# Side-chain changes in a minibinder for an ArnR1-like protein

The target was an ArnR1-like winged helix-turn-helix domain-containing protein from Flavihumibacter.

Target sequence, possibly a single domain: MDNHYSTLQTIYSIVKEDNDPTSYPCKPAQIIVRQFLPWDTILSHIMQLHEEGLVRLQQLERATLVHITQEGLLRANSQTTQAVTSSIK

Starting binder: MSSEKKEIEEIADILKNKVKSEIEKAIEGKASKEEIYRVLRSIISVIISVIKQLIAELLEEEQ

Co-folded model of the target and the binder:
């Protein structure tokens, strides 16, 4: 089952090196290529993250940009440890 | 080189490496015929999605 927190981790990896991560506008192509998942799946994840207050959407005429929130940064940082421990075999 | 061109080159490089990795996994993993078809369709779908989004993003920046 796809996990929307995996998409949050990807967004975090894109923005964490920027001077102001919450102002960095993540583009869909940046997320798709790193997750290697269909856009429909990633968009579903992004909407769930938005409902939880972990990302903010910037709707443009031809594109949607994704901004991680401060809460998203905190959540993504704490969840990196869980992703490692959930590895099997 | 503009920041936009560097970003596109980075995305293209990541995409290339991901596609190679998925192909190598399928070959080395002795995937069933069904799994190979699924991997092929998935690779094609992702490539198309990336290209569509890159074009859309470039069109936004021009306007």

All structures and outcomes here were predicted by computation, and none came from measurement.

## Step 1: K18D+V46W

On the binder's first helix, K18 hydrogen-bonded to the backbone of target R34 and lay against target F36. On the second, V46 touched target F36 and L37.

The modelled interface deteriorated sharply, and the starting design remained the baseline, the best design so far. No reliable pose emerged. Aspartate may have lost the backbone bond, or tryptophan may have been too large for the site.

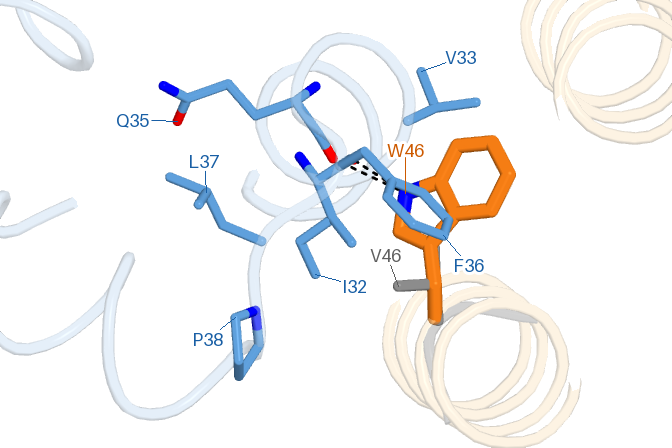
Binder V46W near target I32, V33, F36 and L37, with the old side chain gray, the new one orange and target residues blue. In every panel, a dashed line is a polar contact in that particular model; the text follows the consensus of the predictions, so the two can differ.

## Step 2: E7Q+S49I

Binder E7, early in helix 1, formed a salt bridge with target K27, while S49 in helix 2 rested on target I32.

With both replaced, the modelled interface deteriorated. Q7 hydrogen-bonded to target Y24 and K27, I49 touched target I32 and W39, and binder V46 lost target L37. Giving up the charge pair or crowding the serine's site could have outweighed the new contacts.

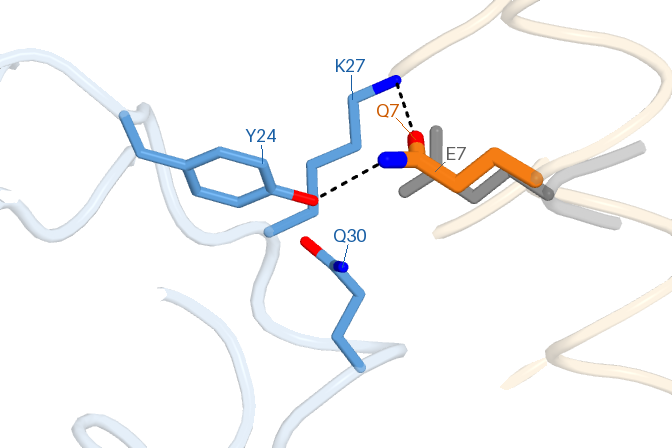
Binder E7Q beside target Y24, K27 and Q30.

## Step 3: E7K+V46D

This pair reversed the charge facing target K27 and put an acid in place of the valine touching target F36 and L37.

The modelled interface deteriorated severely, and the binder could not be placed with confidence. Either change was a plausible cause, since lysines repel each other and a carboxylate is costly to bury among nonpolar groups.

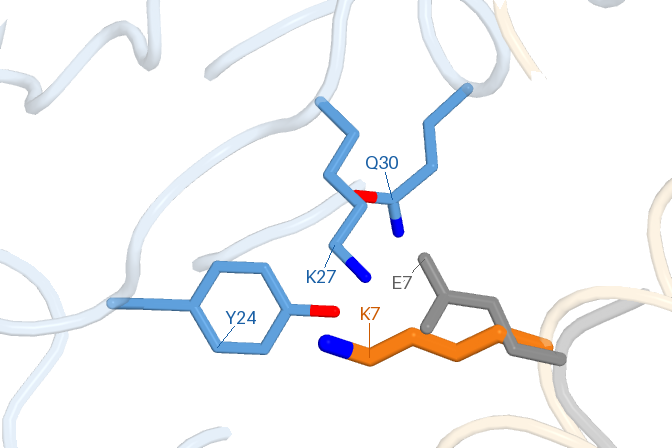
Binder E7K with target Y24, K27 and Q30.

## Step 4: I14V+E22R+I43Q

Binder I14 in helix 1 lay against target V33 and R34. E22 and I43 met target F36 from helices 1 and 2, respectively.

Relative to the baseline, the modelled interface deteriorated. V14 reached only V33, while R22 and Q43 both still touched F36. The shorter side chain at 14 or the polar amide at 43 may have weakened nonpolar packing, though an effect of the arginine could not be excluded.

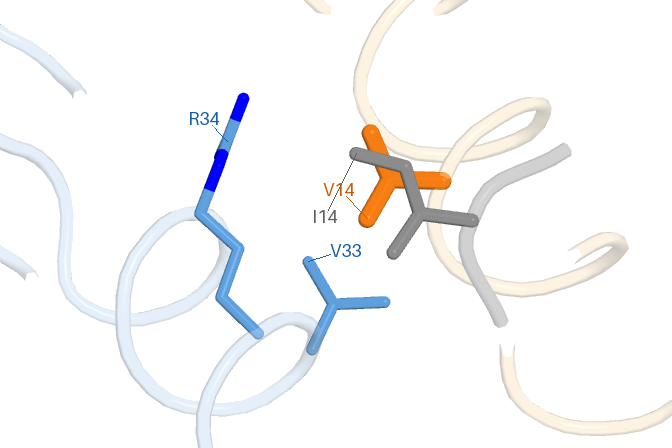
Binder I14V beside target V33 and R34.

## Step 5: E7D+K18F

The binder acid paired with target K27 was shortened, and an aromatic residue replaced the lysine contacting target F36 and the R34 backbone.

A large deterioration of the modelled interface followed, leaving no trustworthy pose. Phenylalanine's side chain cannot donate a hydrogen bond, and aspartate reaches less far than glutamate, so helix 1 may have lost polar anchoring at either site.

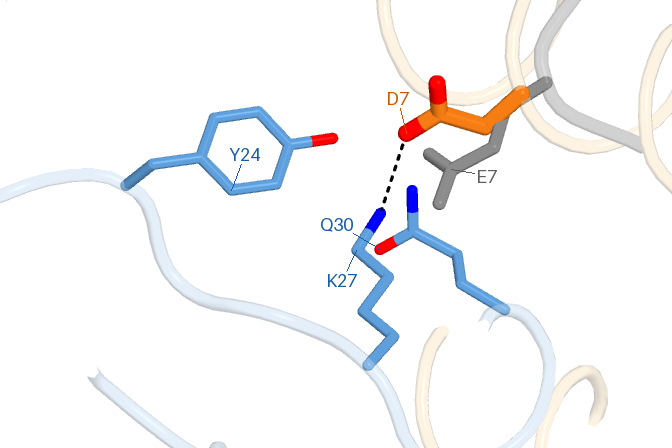
Binder E7D near target Y24, K27 and Q30.

## Step 6: E7H+L54R

Here binder E7, the partner of target K27, was changed together with L54, which touched target A29 from helix 2.

The modelled interface deteriorated. H7 lay against target Q30 with no salt bridge, and R54 kept the A29 contact but brought positive charge close to K27. Both changes probably made the surroundings less favorable for that lysine.

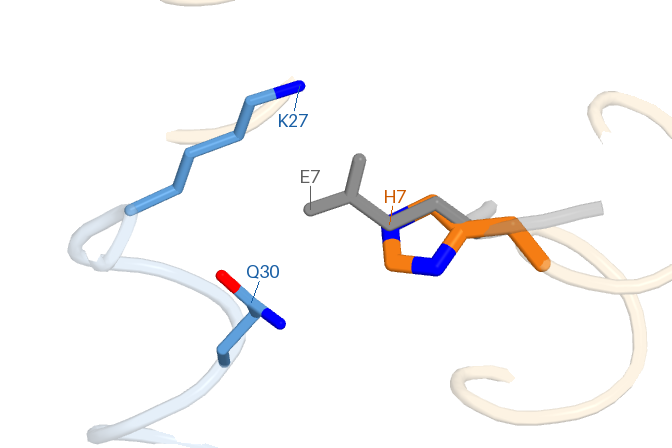
Binder E7H with target K27 and Q30.

## Step 7: E57D

Binder E57, late in helix 2, leaned on target K27 and hydrogen-bonded to the backbone of target A29.

Shortening it left the modelled interface about the same, and the baseline stood. D57 still touched K27 but lacked the backbone bond, which suggested that this bond contributed little.

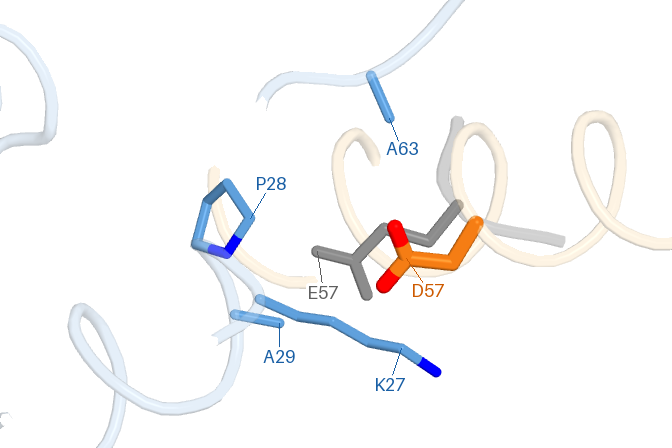
Binder E57D near target K27, P28, A29 and A63.

## Step 8: I11V+E22H

Both changes fell in binder helix 1, where I11 contacted target A29, Q30 and V33, and E22 bordered target F36.

The modelled interface improved, and this pair entered the baseline. V11 retained Q30 and V33, while H22 lay against F36. A histidine ring may suit an aromatic neighbor better than a carboxylate does, although the smaller residue at 11 could equally have helped.

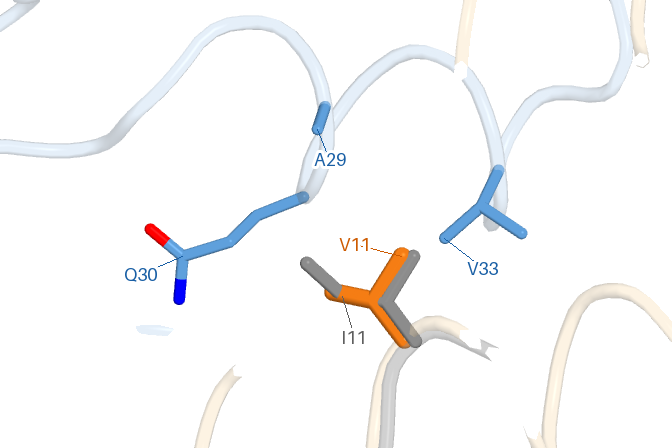
Binder I11V beside target A29, Q30 and V33.

## Step 9: S42H

Binder S42, in helix 2, had no persistent contact with the target.

With histidine there, the modelled interface improved, and the change was carried forward. H42 hydrogen-bonded to the backbone of target F36 and fitted against F36, L37 and P38. As a lone change, it could be credited with the gain. Its ring probably spanned a gap that serine could not, offering this target loop both a flat surface and a polar partner.

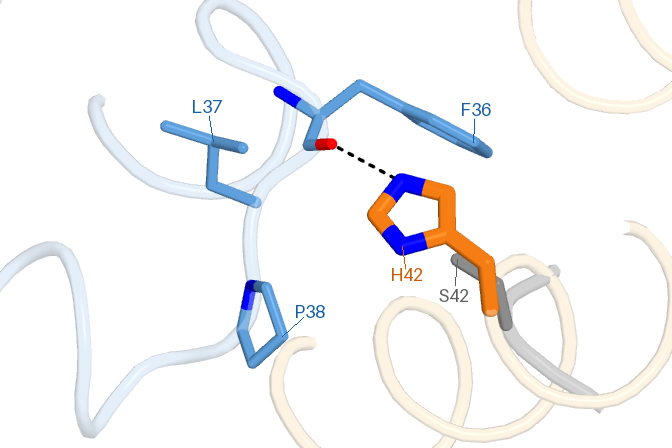
Binder S42H with target F36, L37 and P38.

## Step 10: I14E+K18A

Binder I14 covered target V33 and R34. One turn along, K18 bonded to the R34 backbone and touched target F36.

Replacing them made the modelled interface deteriorate. E14 kept V33 and formed a salt bridge with R34, but binder E10 lost its own bridge to that arginine. A18 touched F36 without the hydrogen bond. The design apparently only swapped one salt bridge for another while surrendering a backbone anchor.

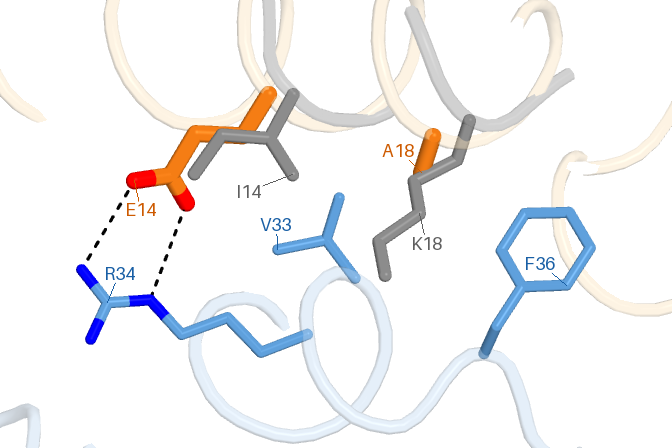
Binder I14E+K18A near target V33, R34 and F36.

## Step 11: I14W+E57S+L59Q

In the baseline, binder I14 touched target V33 and R34, and E57 met target K27, P28 and the A29 backbone. L59, near the end of helix 2, lay against target R62.

The modelled interface was essentially unchanged, and nothing was kept. W14 and Q59 preserved their predecessors' contacts, S57 hydrogen-bonded to K27, and binder A56 lost touch with R62. Position 14 seemed to have room for a large ring.

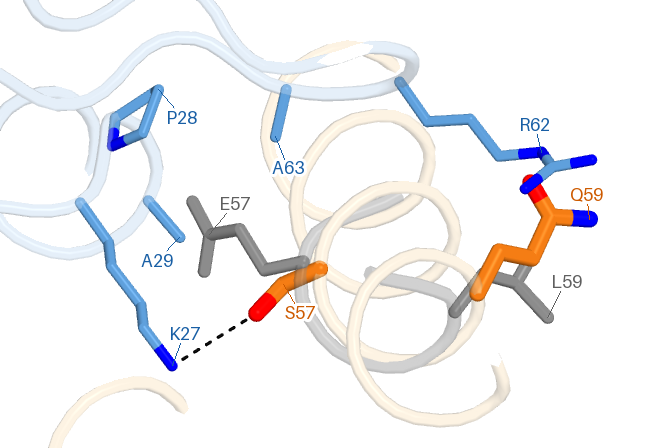
Binder E57S+L59Q with target K27, P28, A29 and R62.

## Step 12: I14F+L15W

Aromatic residues replaced two neighbors in binder helix 1. Both had touched target V33, and I14 also reached target R34.

The modelled interface deteriorated greatly, with no dependable pose to inspect. Because position 14 had accepted tryptophan, crowding at 15 was the likelier cause, though L15W was never tried alone.

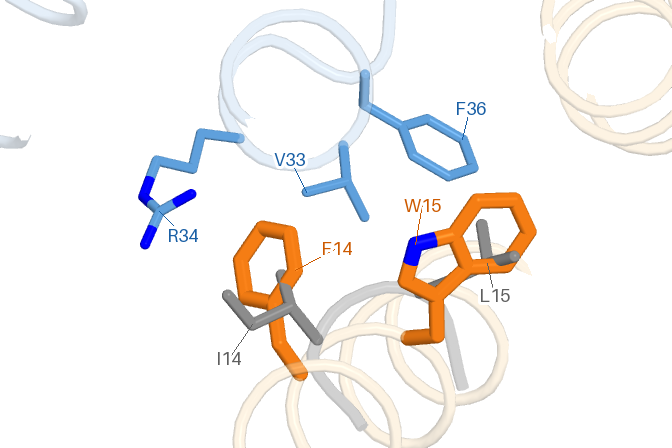
Binder I14F+L15W, overlaid on the earlier design's pose, with target V33, R34 and F36.

## Step 13: V50A+L59E

In binder helix 2, V50 sat against target I32 and V33, and L59 against target R62.

This pair improved the modelled interface and joined the baseline. A50 only grazed target A29, I32 and V33, but binder S49 gained target P38 and W39, and binder Q53 also reached W39. E59 touched R62 without a salt bridge, binder A56 lost R62, and binder E60 no longer sat close to the like charge of target E61. Alanine may have let the helix settle differently, or the added acid may have suited the nearby arginine.

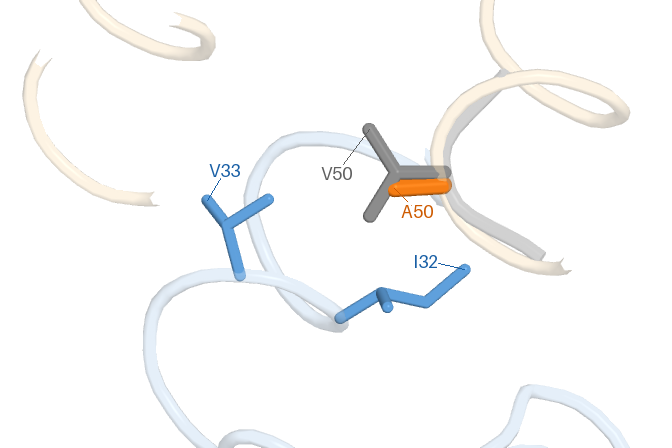
Binder V50A beside target I32 and V33.

## Step 14: K18N+G29K+I47T

Binder K18 held the target's R34 backbone and touched its F36. Neither G29 in helix 1 nor I47 in helix 2 made lasting target contact.

The modelled interface held roughly level, so the baseline stayed. N18 kept F36 and bonded to the backbone of target V33 instead, while K29 and T47 formed no stable contacts. Unlike aspartate, phenylalanine or alanine, asparagine has a side-chain hydrogen-bond donor, which may explain why it was tolerated.

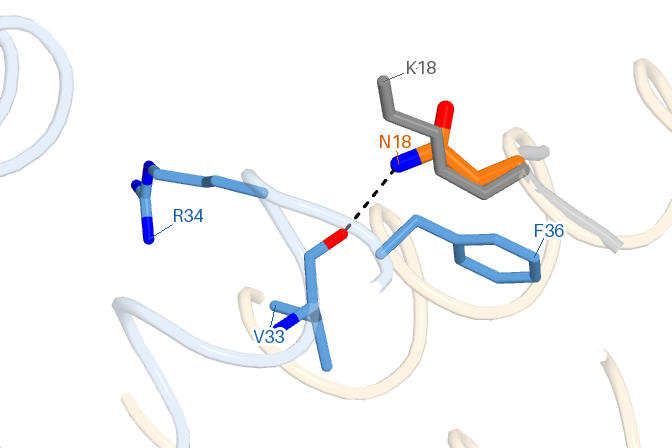
Binder K18N near target V33, R34 and F36.

## Step 15: E4L+V19S+I43V

Binder V19 in helix 1 and I43 in helix 2 both contacted target F36. E4, near the start of helix 1, had no regular target partner.

Together these changes made the modelled interface deteriorate. V43 kept F36, S19 hardly reached it, and L4 found no partner. Binder E7 gained packing against target K27, while binder E57 lost target P28. Thinner nonpolar cover around F36 was one possible cause, but the three effects could not be separated.

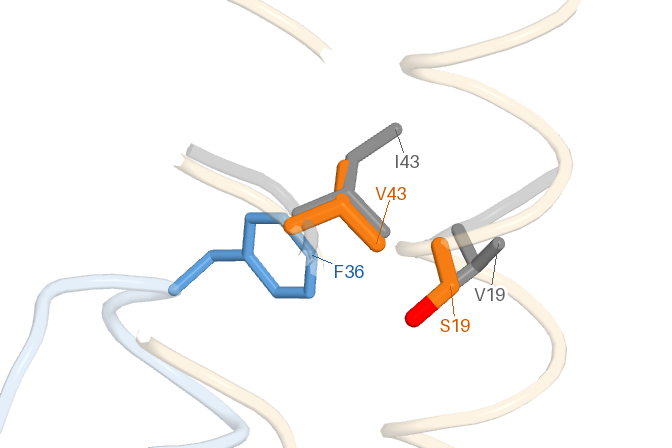
Binder V19S+I43V around target F36.

## Step 16: S2E+V19S

The same change at binder V19, beside target F36, was now paired with one at S2, a loop residue without sustained target contact.

Overall the modelled interface stayed about level, and neither change was adopted. S19 only brushed F36, binder E7 gained packing against target K27, and binder V11 lost its baseline contacts with target A29, Q30 and V33. The contacts did not explain why these losses cost so little.

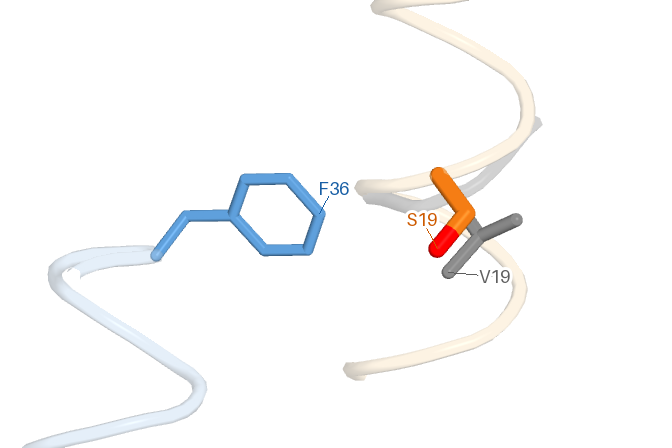
Binder V19S beside target F36.

## Step 17: S3K+I43V+E57Q

Binder S3, at the start of helix 1, had no consistent target contact. I43 touched target F36, and E57 met target K27, P28 and the A29 backbone.

The modelled interface improved, and all three changes passed into the baseline. K3 skimmed target D18, V43 retained F36, and Q57 kept only K27. Binder E7 gained a hydrogen bond to target Y24, while binder E61 lost its salt bridge with K27. The new bond or less crowding of acids around K27 might have helped, but the contacts offered no clear explanation.

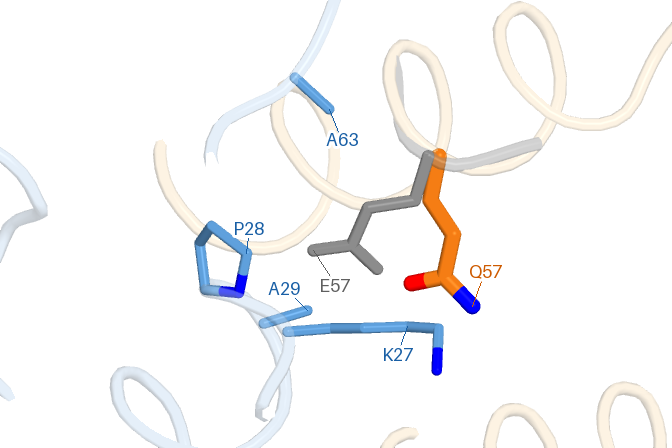
Binder E57Q near target K27, P28, A29 and A63.

## Step 18: V11W+S45L

Binder V11 fitted against target A29, Q30 and V33, whereas S45 in helix 2 scarcely reached target P38.

On enlarging both, the modelled interface deteriorated. W11 touched A29 and V33 and bonded to the A29 backbone, while L45 remained marginal. Binder E61 regained its bridge to target K27, but binder E7 lost target Y24 and binder L54 lost A29. The bulky indole may have made its contacts by displacing others.

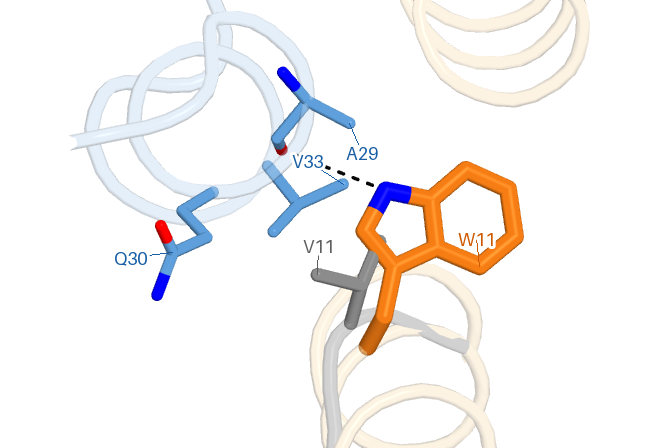
Binder V11W with target A29, Q30 and V33.

## Step 19: V19S+Q57E

Serine replaced binder V19 against target F36, and Q57, which touched target K27, reverted to glutamate.

The modelled interface deteriorated, leaving the baseline in place. S19 still touched F36, and E57 recovered target P28 and the A29 backbone bond. Binder E59 and E61 gained salt bridges with target R62 and K27, respectively. These gains did not account for the result. Since V19S had been tolerated in step 16, the restored charge may have contributed, though serine could not be cleared.

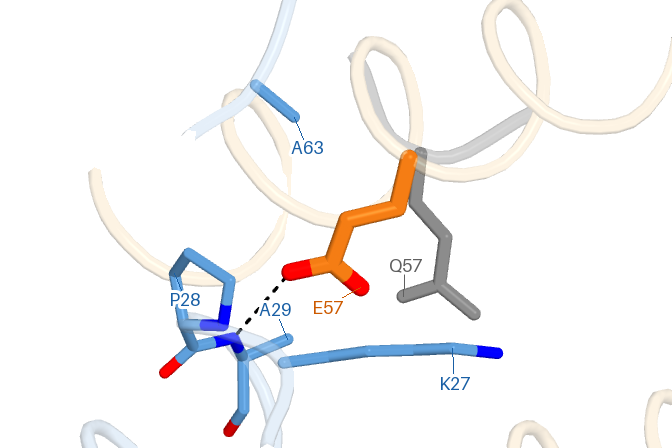
Binder Q57E beside target K27, P28, A29 and A63.

## The resulting design: S3K+I11V+E22H+S42H+I43V+V50A+E57Q+L59E

The best design came from step 17 and also carried the changes of steps 8, 9 and 13. Its modelled interface had improved greatly over the start and was predicted with confidence.

Final binder: MSKEKKEIEEVADILKNKVKSHIEKAIEGKASKEEIYRVLRHVISVIISAIKQLIAQLEEEEQ

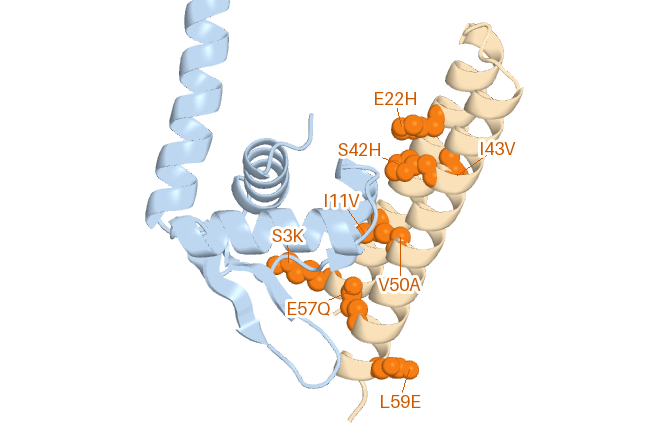
The final complex, with the target pale blue, the binder pale orange and side chains that differ from the start as orange spheres.

## What the predictions favored for this target

The predictions favored surrounding target F36 from both binder helices, with compact nonpolar side chains at 19, 43 and 46 and histidines at 22 and 42. H42, which also bonded to the target backbone, was the only gain traced to a single change. Position 18 appeared to need a hydrogen-bond donor such as lysine or asparagine.

Along the target helix from P28 to R34, the preferred binder residues were hydrophobic: valine at 11, leucine at 15 and 54, and isoleucine at 14, where tryptophan was also tolerated. A small alanine at 50 accompanied contacts from polar S49 and Q53 to target W39. Around this core, the favored design kept glutamates at 7 and 10 for target K27 and R34, a neutral glutamine at 57, and E60 bonded to the backbone of target R62.

The predictions argued against tryptophan at binder positions 11, 15 or 46, an acid at 46, arginine at 54 near target K27, and removal of E7 or the donor at 18. Each of these warnings came from combined changes, so none was established for one residue alone.